# Mutating a minibinder against a Halorubrum DUF2249 protein

The target is a DUF2249 domain-containing protein from Halorubrum.

Target sequence: MELETAALERTDAPADRPVETLDVRDLGPPEPLRQTLELLADLPDETVLVQRNDRAPQFLYPKLDDRGYAHETIEADGAVVTAIWMAGDDTGVSDETVADGTDEEGDR

Starting minibinder sequence: SYKEALAEVYRKIRKLIKLAKKVRKSKEVKEKEELSEILRLLYRVKGADPDPIIEALVKGRDLIEEKAKTQPLLKEVLDRIMEILYIMS

Structure prediction before any mutation:
């Protein structure tokens, strides 16, 4: 199974954006952390990065949070896959879409 | 969780410090200054930011990596450094 497909299907990562991949399993420490952050800095904001690792990159997460990235990690096909994308277009629902049943009508 | 991962890193750093002190005392090991510098770097590590921790461990690796190929006690120190770096990356 394509790991990118699994990441897009099983996380909240946006499925309609360009996808870039980075496999860090063959990199000696600390390169997985360093190269992931360097690539993110070079990528366009709309691009989703899918990182393949042999374990969850726990120390990457606060760096991603500080830089405004959303991220989710899953296990797929014996690998640990982290989808990373800009959180500016919040994947959660905002009040303008839902509420709230929404403004459109509840009040009549 | 990050807090649990960080606690494990500091627990392993404390064990690494004990090992480096023991290895530095060995008559079989000539790299006394390198091990002293590793200890100095590790004693300065604090806080939750991974960057200073990684930097200290990378510098420690660089100090002994070549000699560890032929000195088993230095290899033990190097293995612990690389174990922590692996956890952190």
């Amino acid at each position: 199974m394509e790991l990118e497909t699994a990441a897009l299907e099983r996380t909240d990562a946006p499925a309609d954006r360009p996808v870039e991949t980075l496999d860090v399993r063959d990199l000696g420490p600390p390169e997985p952390l360093r190269q992931t952050l360097e690539l993110l800095a070079d990528l366009p904001d709309e691009t989703v990065l899918v990182q393949r690792n042999d374990r969850a990159p726990q120390f990457l997460y606060p760096k991603l949070d500080d830089r405004g990235y959303a991220h989710e990690t899953i296990e797929a096909d014996g690998a640990v896959v982290t989808a990373i994308w800009m959180a500016g277009d919040d994947t959660g629902v905002s009040d303008e879409t839902v509420a709230d049943g929404t403004d459109e009508e509840g009040d009549r | 969780s990050y807090k649990e991962a960080l606690a494990e890193v500091y627990r392993k750093i404390r064990k690494l410090i004990k090992l480096a002190k023991k290895v530095r005392k060995s008559k079989e090991v000539k790299e006394k200054e390198e091990l002293s510098e590793i200890l100095r770097l590790l004693y300065r590590v604090k806080g939750a930011d991974p960057d200073p921790i990684i930097e200290a461990l990378v510098k420690g690796r660089d100090l002994i990596e070549e000699k560890a190929k032929t000195q088993p006690l230095l290899k033990e120190v190097l293995d612990r450094i690389m174990e922590i770096l692996y956890i952190m990356s």

Nothing here is measured in a lab: every structure is computed, and each outcome is a prediction model's judgment of the interface.

## Candidate 1

What does S89I, at the binder's C-terminus, do to the starting design?

The modelled interface deteriorates sharply. S89 rests against the target's P30 and P32, whereas with isoleucine the binder cannot be placed reliably. The mutation trades a small hydroxyl-bearing side chain for a larger hydrocarbon, which may not fit beside these prolines. The starting design remains the current lead.

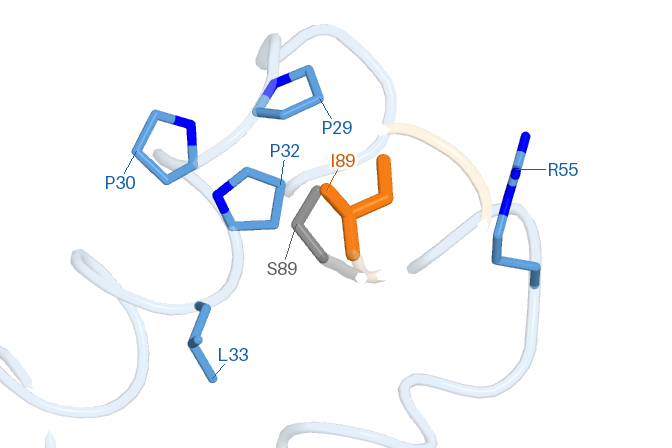
S89I near target P29, P30, P32, L33 and R55, with the old side chain gray, the new one orange and target residues blue. These views use one predicted model apiece and draw its polar contacts as dashes; some don't hold up in repeat predictions, and the text doesn't count them.

## Candidate 2

How does the binder respond to M88W in helix 4?

Predicted binding is much weaker. M88 lies against the target's F59, as do binder residues Y2, A5, V9 and P50, and the tryptophan variant has no dependable docking position. A flexible methionine can plausibly adapt to this crowded spot where a rigid double ring cannot.

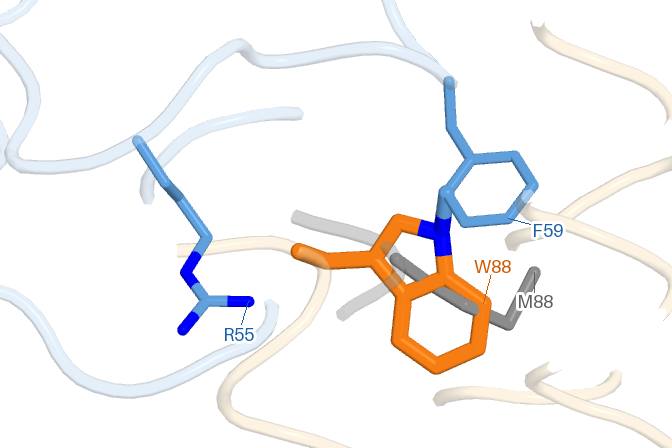
M88W, shown with target R55 and F59.

## Candidate 3

Is R61L, in helix 3, expected to help or hurt?

It is expected to hurt badly. R61 only grazes the target's P29 and P30, and leucine makes no consistent contact. So small a change does not explain so large an effect, though arginine's reach and ability to donate hydrogen bonds may matter.

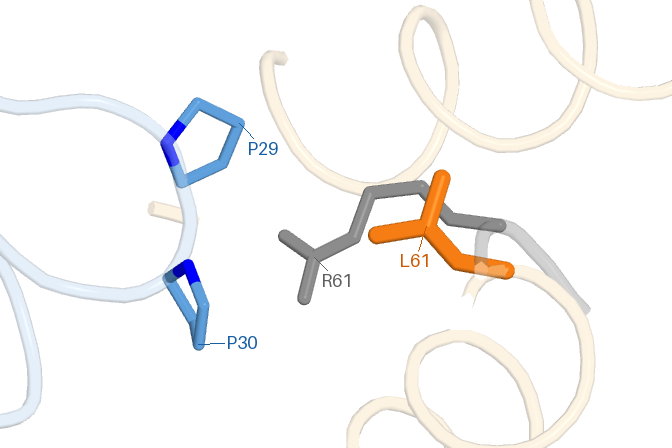
R61L beside target P29 and P30.

## Candidate 4

What happens when Y86E puts an acid in helix 4?

This candidate comes out behind in the prediction. Y86 hydrogen-bonds to the target's D54, leans on R55 and makes a backbone hydrogen bond with it. Glutamate preserves both R55 contacts and adds a salt bridge there, but the D54 bond disappears, and binder S89 loses its contact with target P30. The new charge pair apparently cannot cover these losses, perhaps because D54 is also negative.

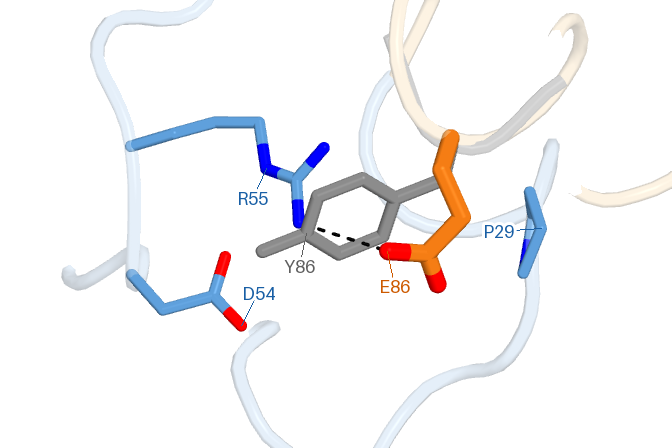
Y86E with target P29, D54 and R55.

## Candidate 5

How does a neutral polar replacement, Y86N, compare with the current lead?

Predicted binding is weaker. Asparagine retains the backbone hydrogen bond to target R55 and forms another hydrogen bond to it, but gives up tyrosine's packing there and its bond to D54. Binder S89 again loses target P30. Both replacements suggest that polar contacts with R55 are no substitute for a ring that spans to D54.

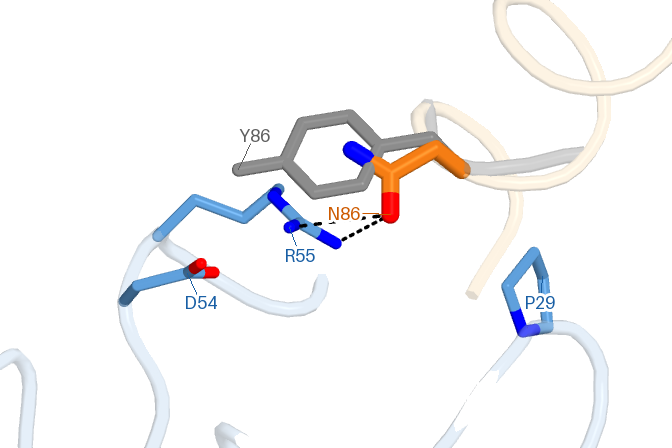
Y86N with target P29, D54 and R55.

## Candidate 6

What is the combined effect of Y2F in helix 1 and S89T at the C-terminus?

The modelled interface improves, and this candidate becomes the current lead. F2 covers the target's F59 and P62 as tyrosine does, so the hydroxyl looks dispensable. Where serine touches target P30 and P32, T89 sits against P30 and L33 and forms a backbone-to-backbone hydrogen bond with L33. Binder I54 meanwhile loses contact with P30.

Threonine keeps a hydroxyl while adding a methyl group, which may seat the chain end better. Since the mutations arrive together, neither can be credited alone.

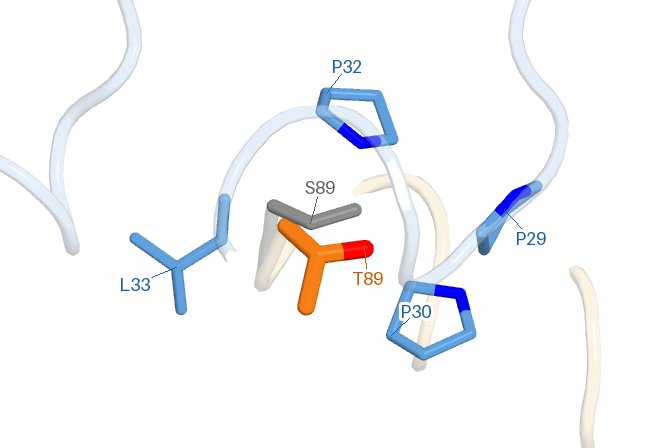
S89T with target P29, P30, P32 and L33, the old binder superimposed on the new pose.

## Candidate 7

How does M88F, a single aromatic ring in helix 4, fare?

It falls far behind in the prediction. In place of methionine's contact with target F59, there is no trustworthy arrangement of the complex. Pairing aromatic rings is often favorable, but phenylalanine and tryptophan both disrupt this site, suggesting that shape and flexibility count for more here.

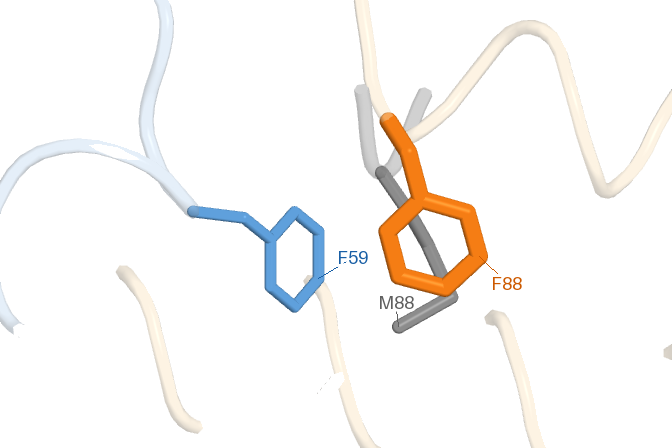
M88F next to target F59.

## Candidate 8

What follows from L6K, which adds a charge to helix 1?

Predicted binding is stronger, so L6K joins Y2F and S89T in the current lead. Leucine and lysine each only brush the target's F59. The gains appear nearby: binder F2 makes a backbone hydrogen bond to target Q58, and binder A5 settles against that same residue. Lysine may suit a partly exposed position and let helix 1 sit closer to the target.

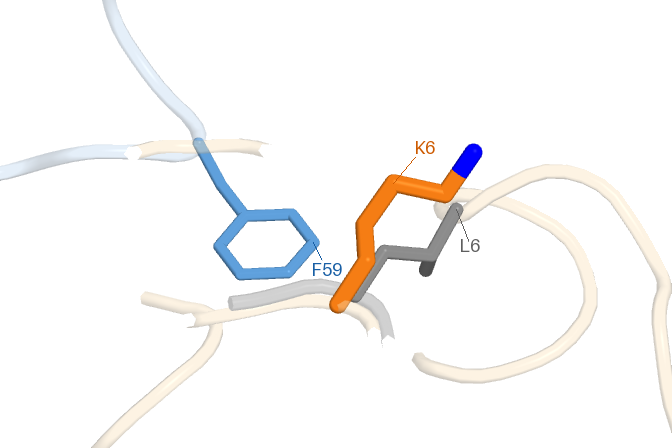
L6K, shown with target F59.

## Candidate 9

What does reversing a charge in helix 3 with D51R do?

The modelled interface deteriorates severely. D51 forms a salt bridge with the target's K63, and with arginine no convincing binding position emerges. The likely cause is that an attractive pair gives way to two positive charges facing each other.

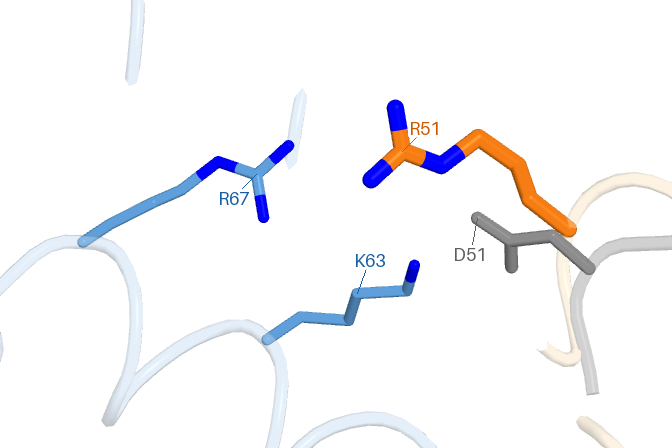
D51R with target K63 and R67.

## Candidate 10

How do D62K in helix 3 and T89Q at the C-terminus perform together?

The pair is expected to hurt considerably, and neither is kept. Binder position 62 has no lasting target contact with either side chain. Q89 preserves the backbone bond with target L33, but its packing moves from P30 and L33 to P29 and P32, while binder I54 regains P30. Glutamine may be too long for threonine's niche, although the charge reversal at 62 could also contribute.

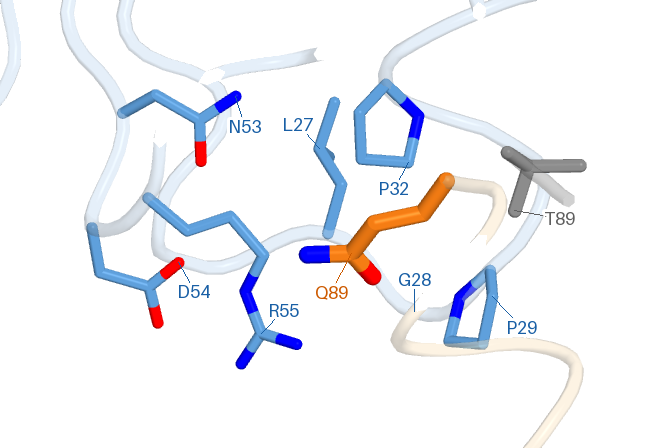
T89Q among target L27, G28, P29, P32, N53, D54 and R55.

## Candidate 11

Where does T89W leave the design?

It comes out far behind in the prediction. T89 nestles against target P30 and L33 and bonds to the L33 backbone, while the tryptophan variant cannot be docked with any certainty. As with isoleucine, a larger hydrophobic group seems a poor match for this site.

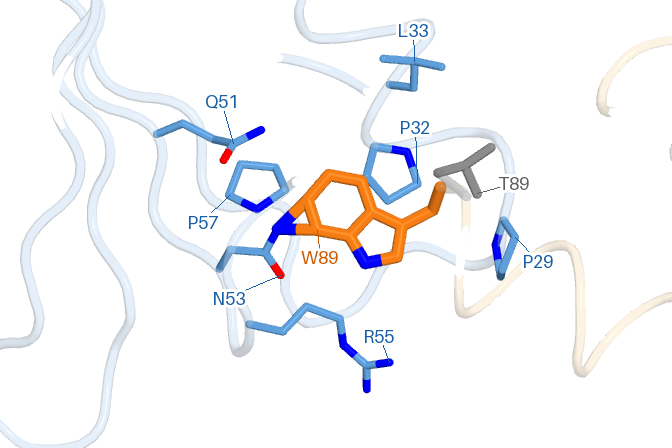
T89W among target P29, P32, L33, Q51, N53, R55 and P57.

## Candidate 12

Does L85F, in helix 4, make predicted binding stronger or weaker?

Predicted binding becomes much weaker. L85 touches the target's P29. Phenylalanine reaches both P29 and P30, but binder V58 loses its own contact with P30. The ring may displace a well-placed neighbor, so that a local gain spoils the overall fit.

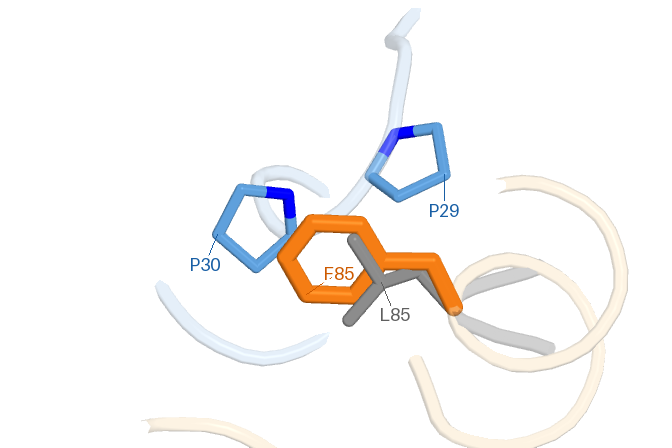
L85F beside target P29 and P30.

## Candidate 13

What is the effect of G47N, in a binder loop ahead of helix 3?

It comes out ahead in the prediction and is added to the current lead. Neither glycine nor asparagine has a persistent contact with the target, so contacts do not explain the gain. Asparagine allows fewer backbone conformations and might steady the approach to binder P50 and D51, but that is conjecture.

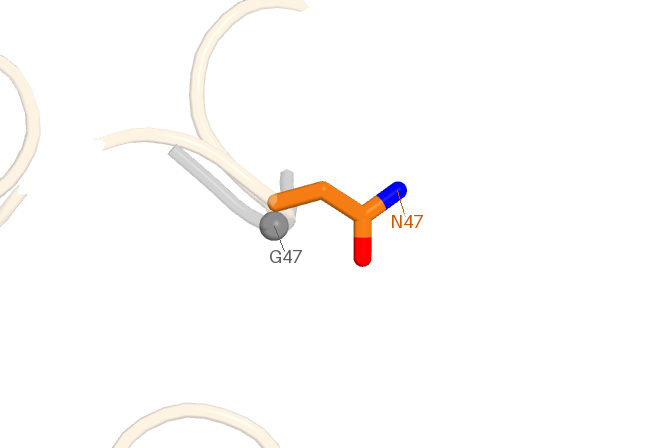
G47N, with no target residue near enough to be drawn.

## Candidate 14

How does F2N, near the start of helix 1, change the interface?

The modelled interface deteriorates greatly. Asparagine keeps the backbone hydrogen bond to target Q58 and adds a bond to that residue's backbone, but phenylalanine's packing against target F59 and P62 is gone. Tyrosine and phenylalanine both supply this packing, so covering the nonpolar patch appears to be worth more than another hydrogen bond.

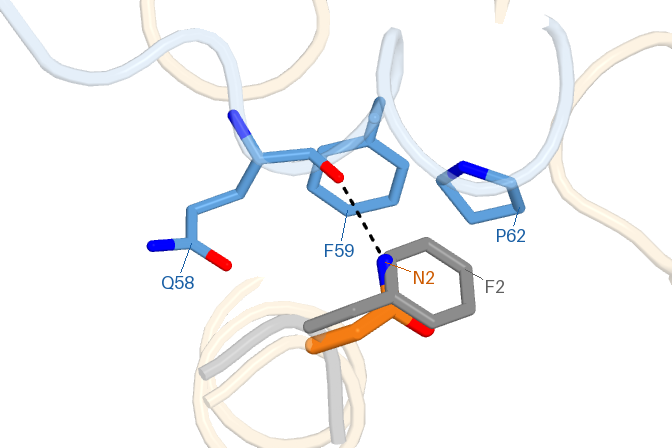
F2N with target Q58, F59 and P62.

## Candidate 15

What happens when T89N puts a short amide at the chain end?

It is expected to hurt a great deal. Asparagine lies against target P29 and P32 instead of P30 and L33, and the L33 backbone bond is lost. Binder Y86 picks up target P29 but loses both its hydrogen bond and its packing with D54, and binder K6 loses contact with target F59. Taken together, the variants at 89 suggest a preference for a small side chain with a hydroxyl, rather than for polarity in general.

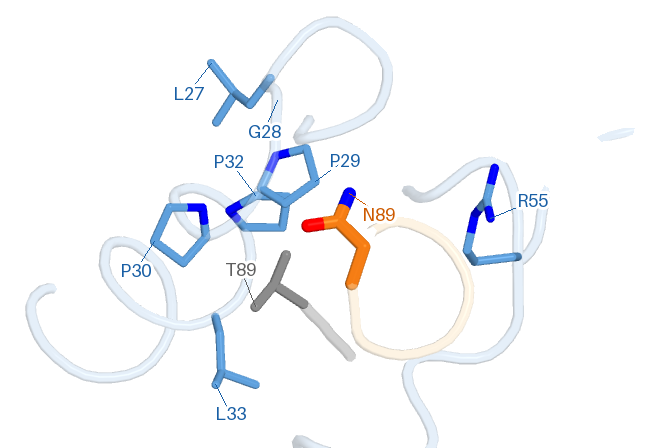
T89N among target L27, G28, P29, P30, P32, L33 and R55.

## Candidate 16

How do two conservative mutations in helix 4, Y86F and M88L, fare as a pair?

Predicted binding is weaker, and both are dropped. F86 keeps the packing and backbone bond with target R55 but, lacking a hydroxyl, no longer engages D54. L88 still touches target F59, as methionine does, although binder V9 stops doing so. Either the missing hydroxyl or leucine's branched shape could be responsible, and this candidate cannot separate them.

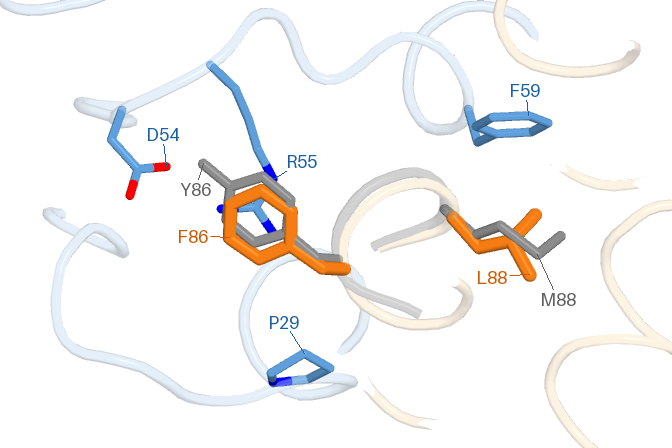
Y86F and M88L with target P29, D54, R55 and F59.

## Candidate 17

What does S1L do at the binder's N-terminus?

The modelled interface deteriorates. Both serine and leucine make only glancing contact with target Q58, yet binder F2 loses its backbone bond to Q58 and A5 loses its packing there. These are the contacts that arrive with L6K. Serine often caps the start of a helix, so replacing it may unsettle the first turn.

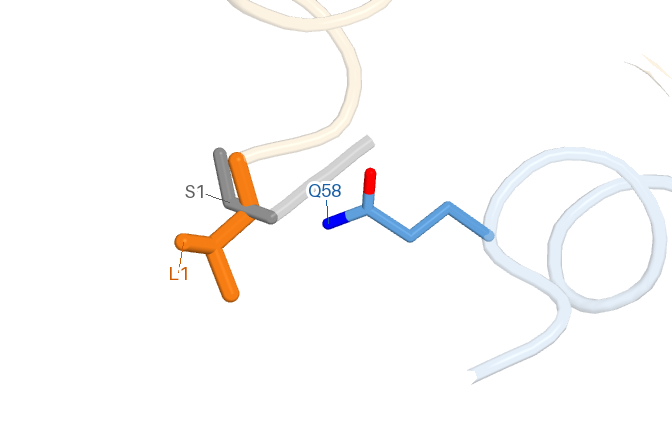
S1L near target Q58.

## Candidate 18

How does L85F fare now that the current lead carries G47N?

It again lands far behind in the prediction. Phenylalanine extends leucine's contact with target P29 to P30, and binder V58 once more loses P30. The loop mutation evidently does not make room for the ring.

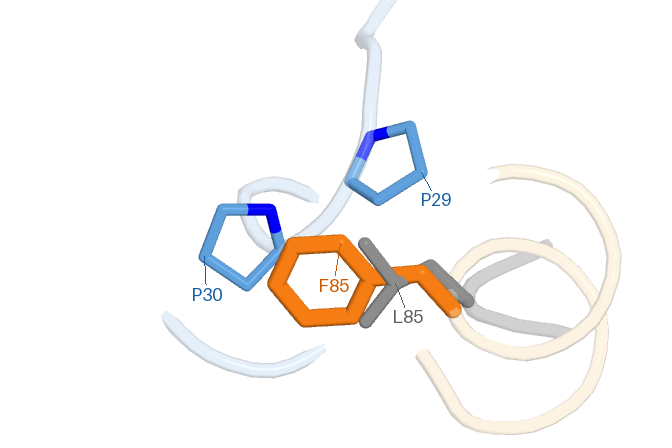
L85F, shown with target P29 and P30.

## The final design

The best design overall is candidate 13, which carries Y2F, L6K, G47N and S89T. It comes out far ahead of the starting design in the prediction, and its interface is modelled with confidence.

Final sequence: SFKEAKAEVYRKIRKLIKLAKKVRKSKEVKEKEELSEILRLLYRVKNADPDPIIEALVKGRDLIEEKAKTQPLLKEVLDRIMEILYIMT

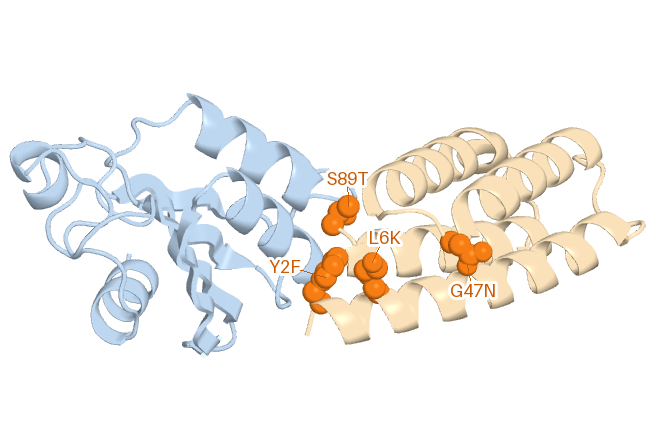
The whole final complex, with the target pale blue, the binder pale orange and side chains that differ from the start as orange spheres.

## What this target wants from a binder

The predictions favor close, largely nonpolar packing around target F59, supplied by binder F2, A5, K6, V9, P50 and M88. Position 2 does best with an aromatic ring, which also covers target P62, and position 88 with flexible methionine. Serine at 1 and lysine at 6 appear to support the contacts of helix 1 with target Q58.

At the target's P29 and P30, the models favor the moderately sized hydrophobic side chains of binder V58, M82 and L85, along with R61, which hydrogen-bonds to the P29 backbone in the final design. Position 89 calls for a small hydroxyl-bearing residue, with threonine also engaging target L33.

The favored polar anchors are tyrosine at 86, spanning target D54 and R55, and aspartate at 51, opposite target K63. Away from the interface, asparagine is preferred to glycine at 47 for reasons that remain unclear.

The predictions argue against aromatic rings at 85 or 88, side chains larger than threonine at 89, a positive charge at 51, leucine at 1 or 61, and trading the rings at 2 or 86 for extra polar contacts.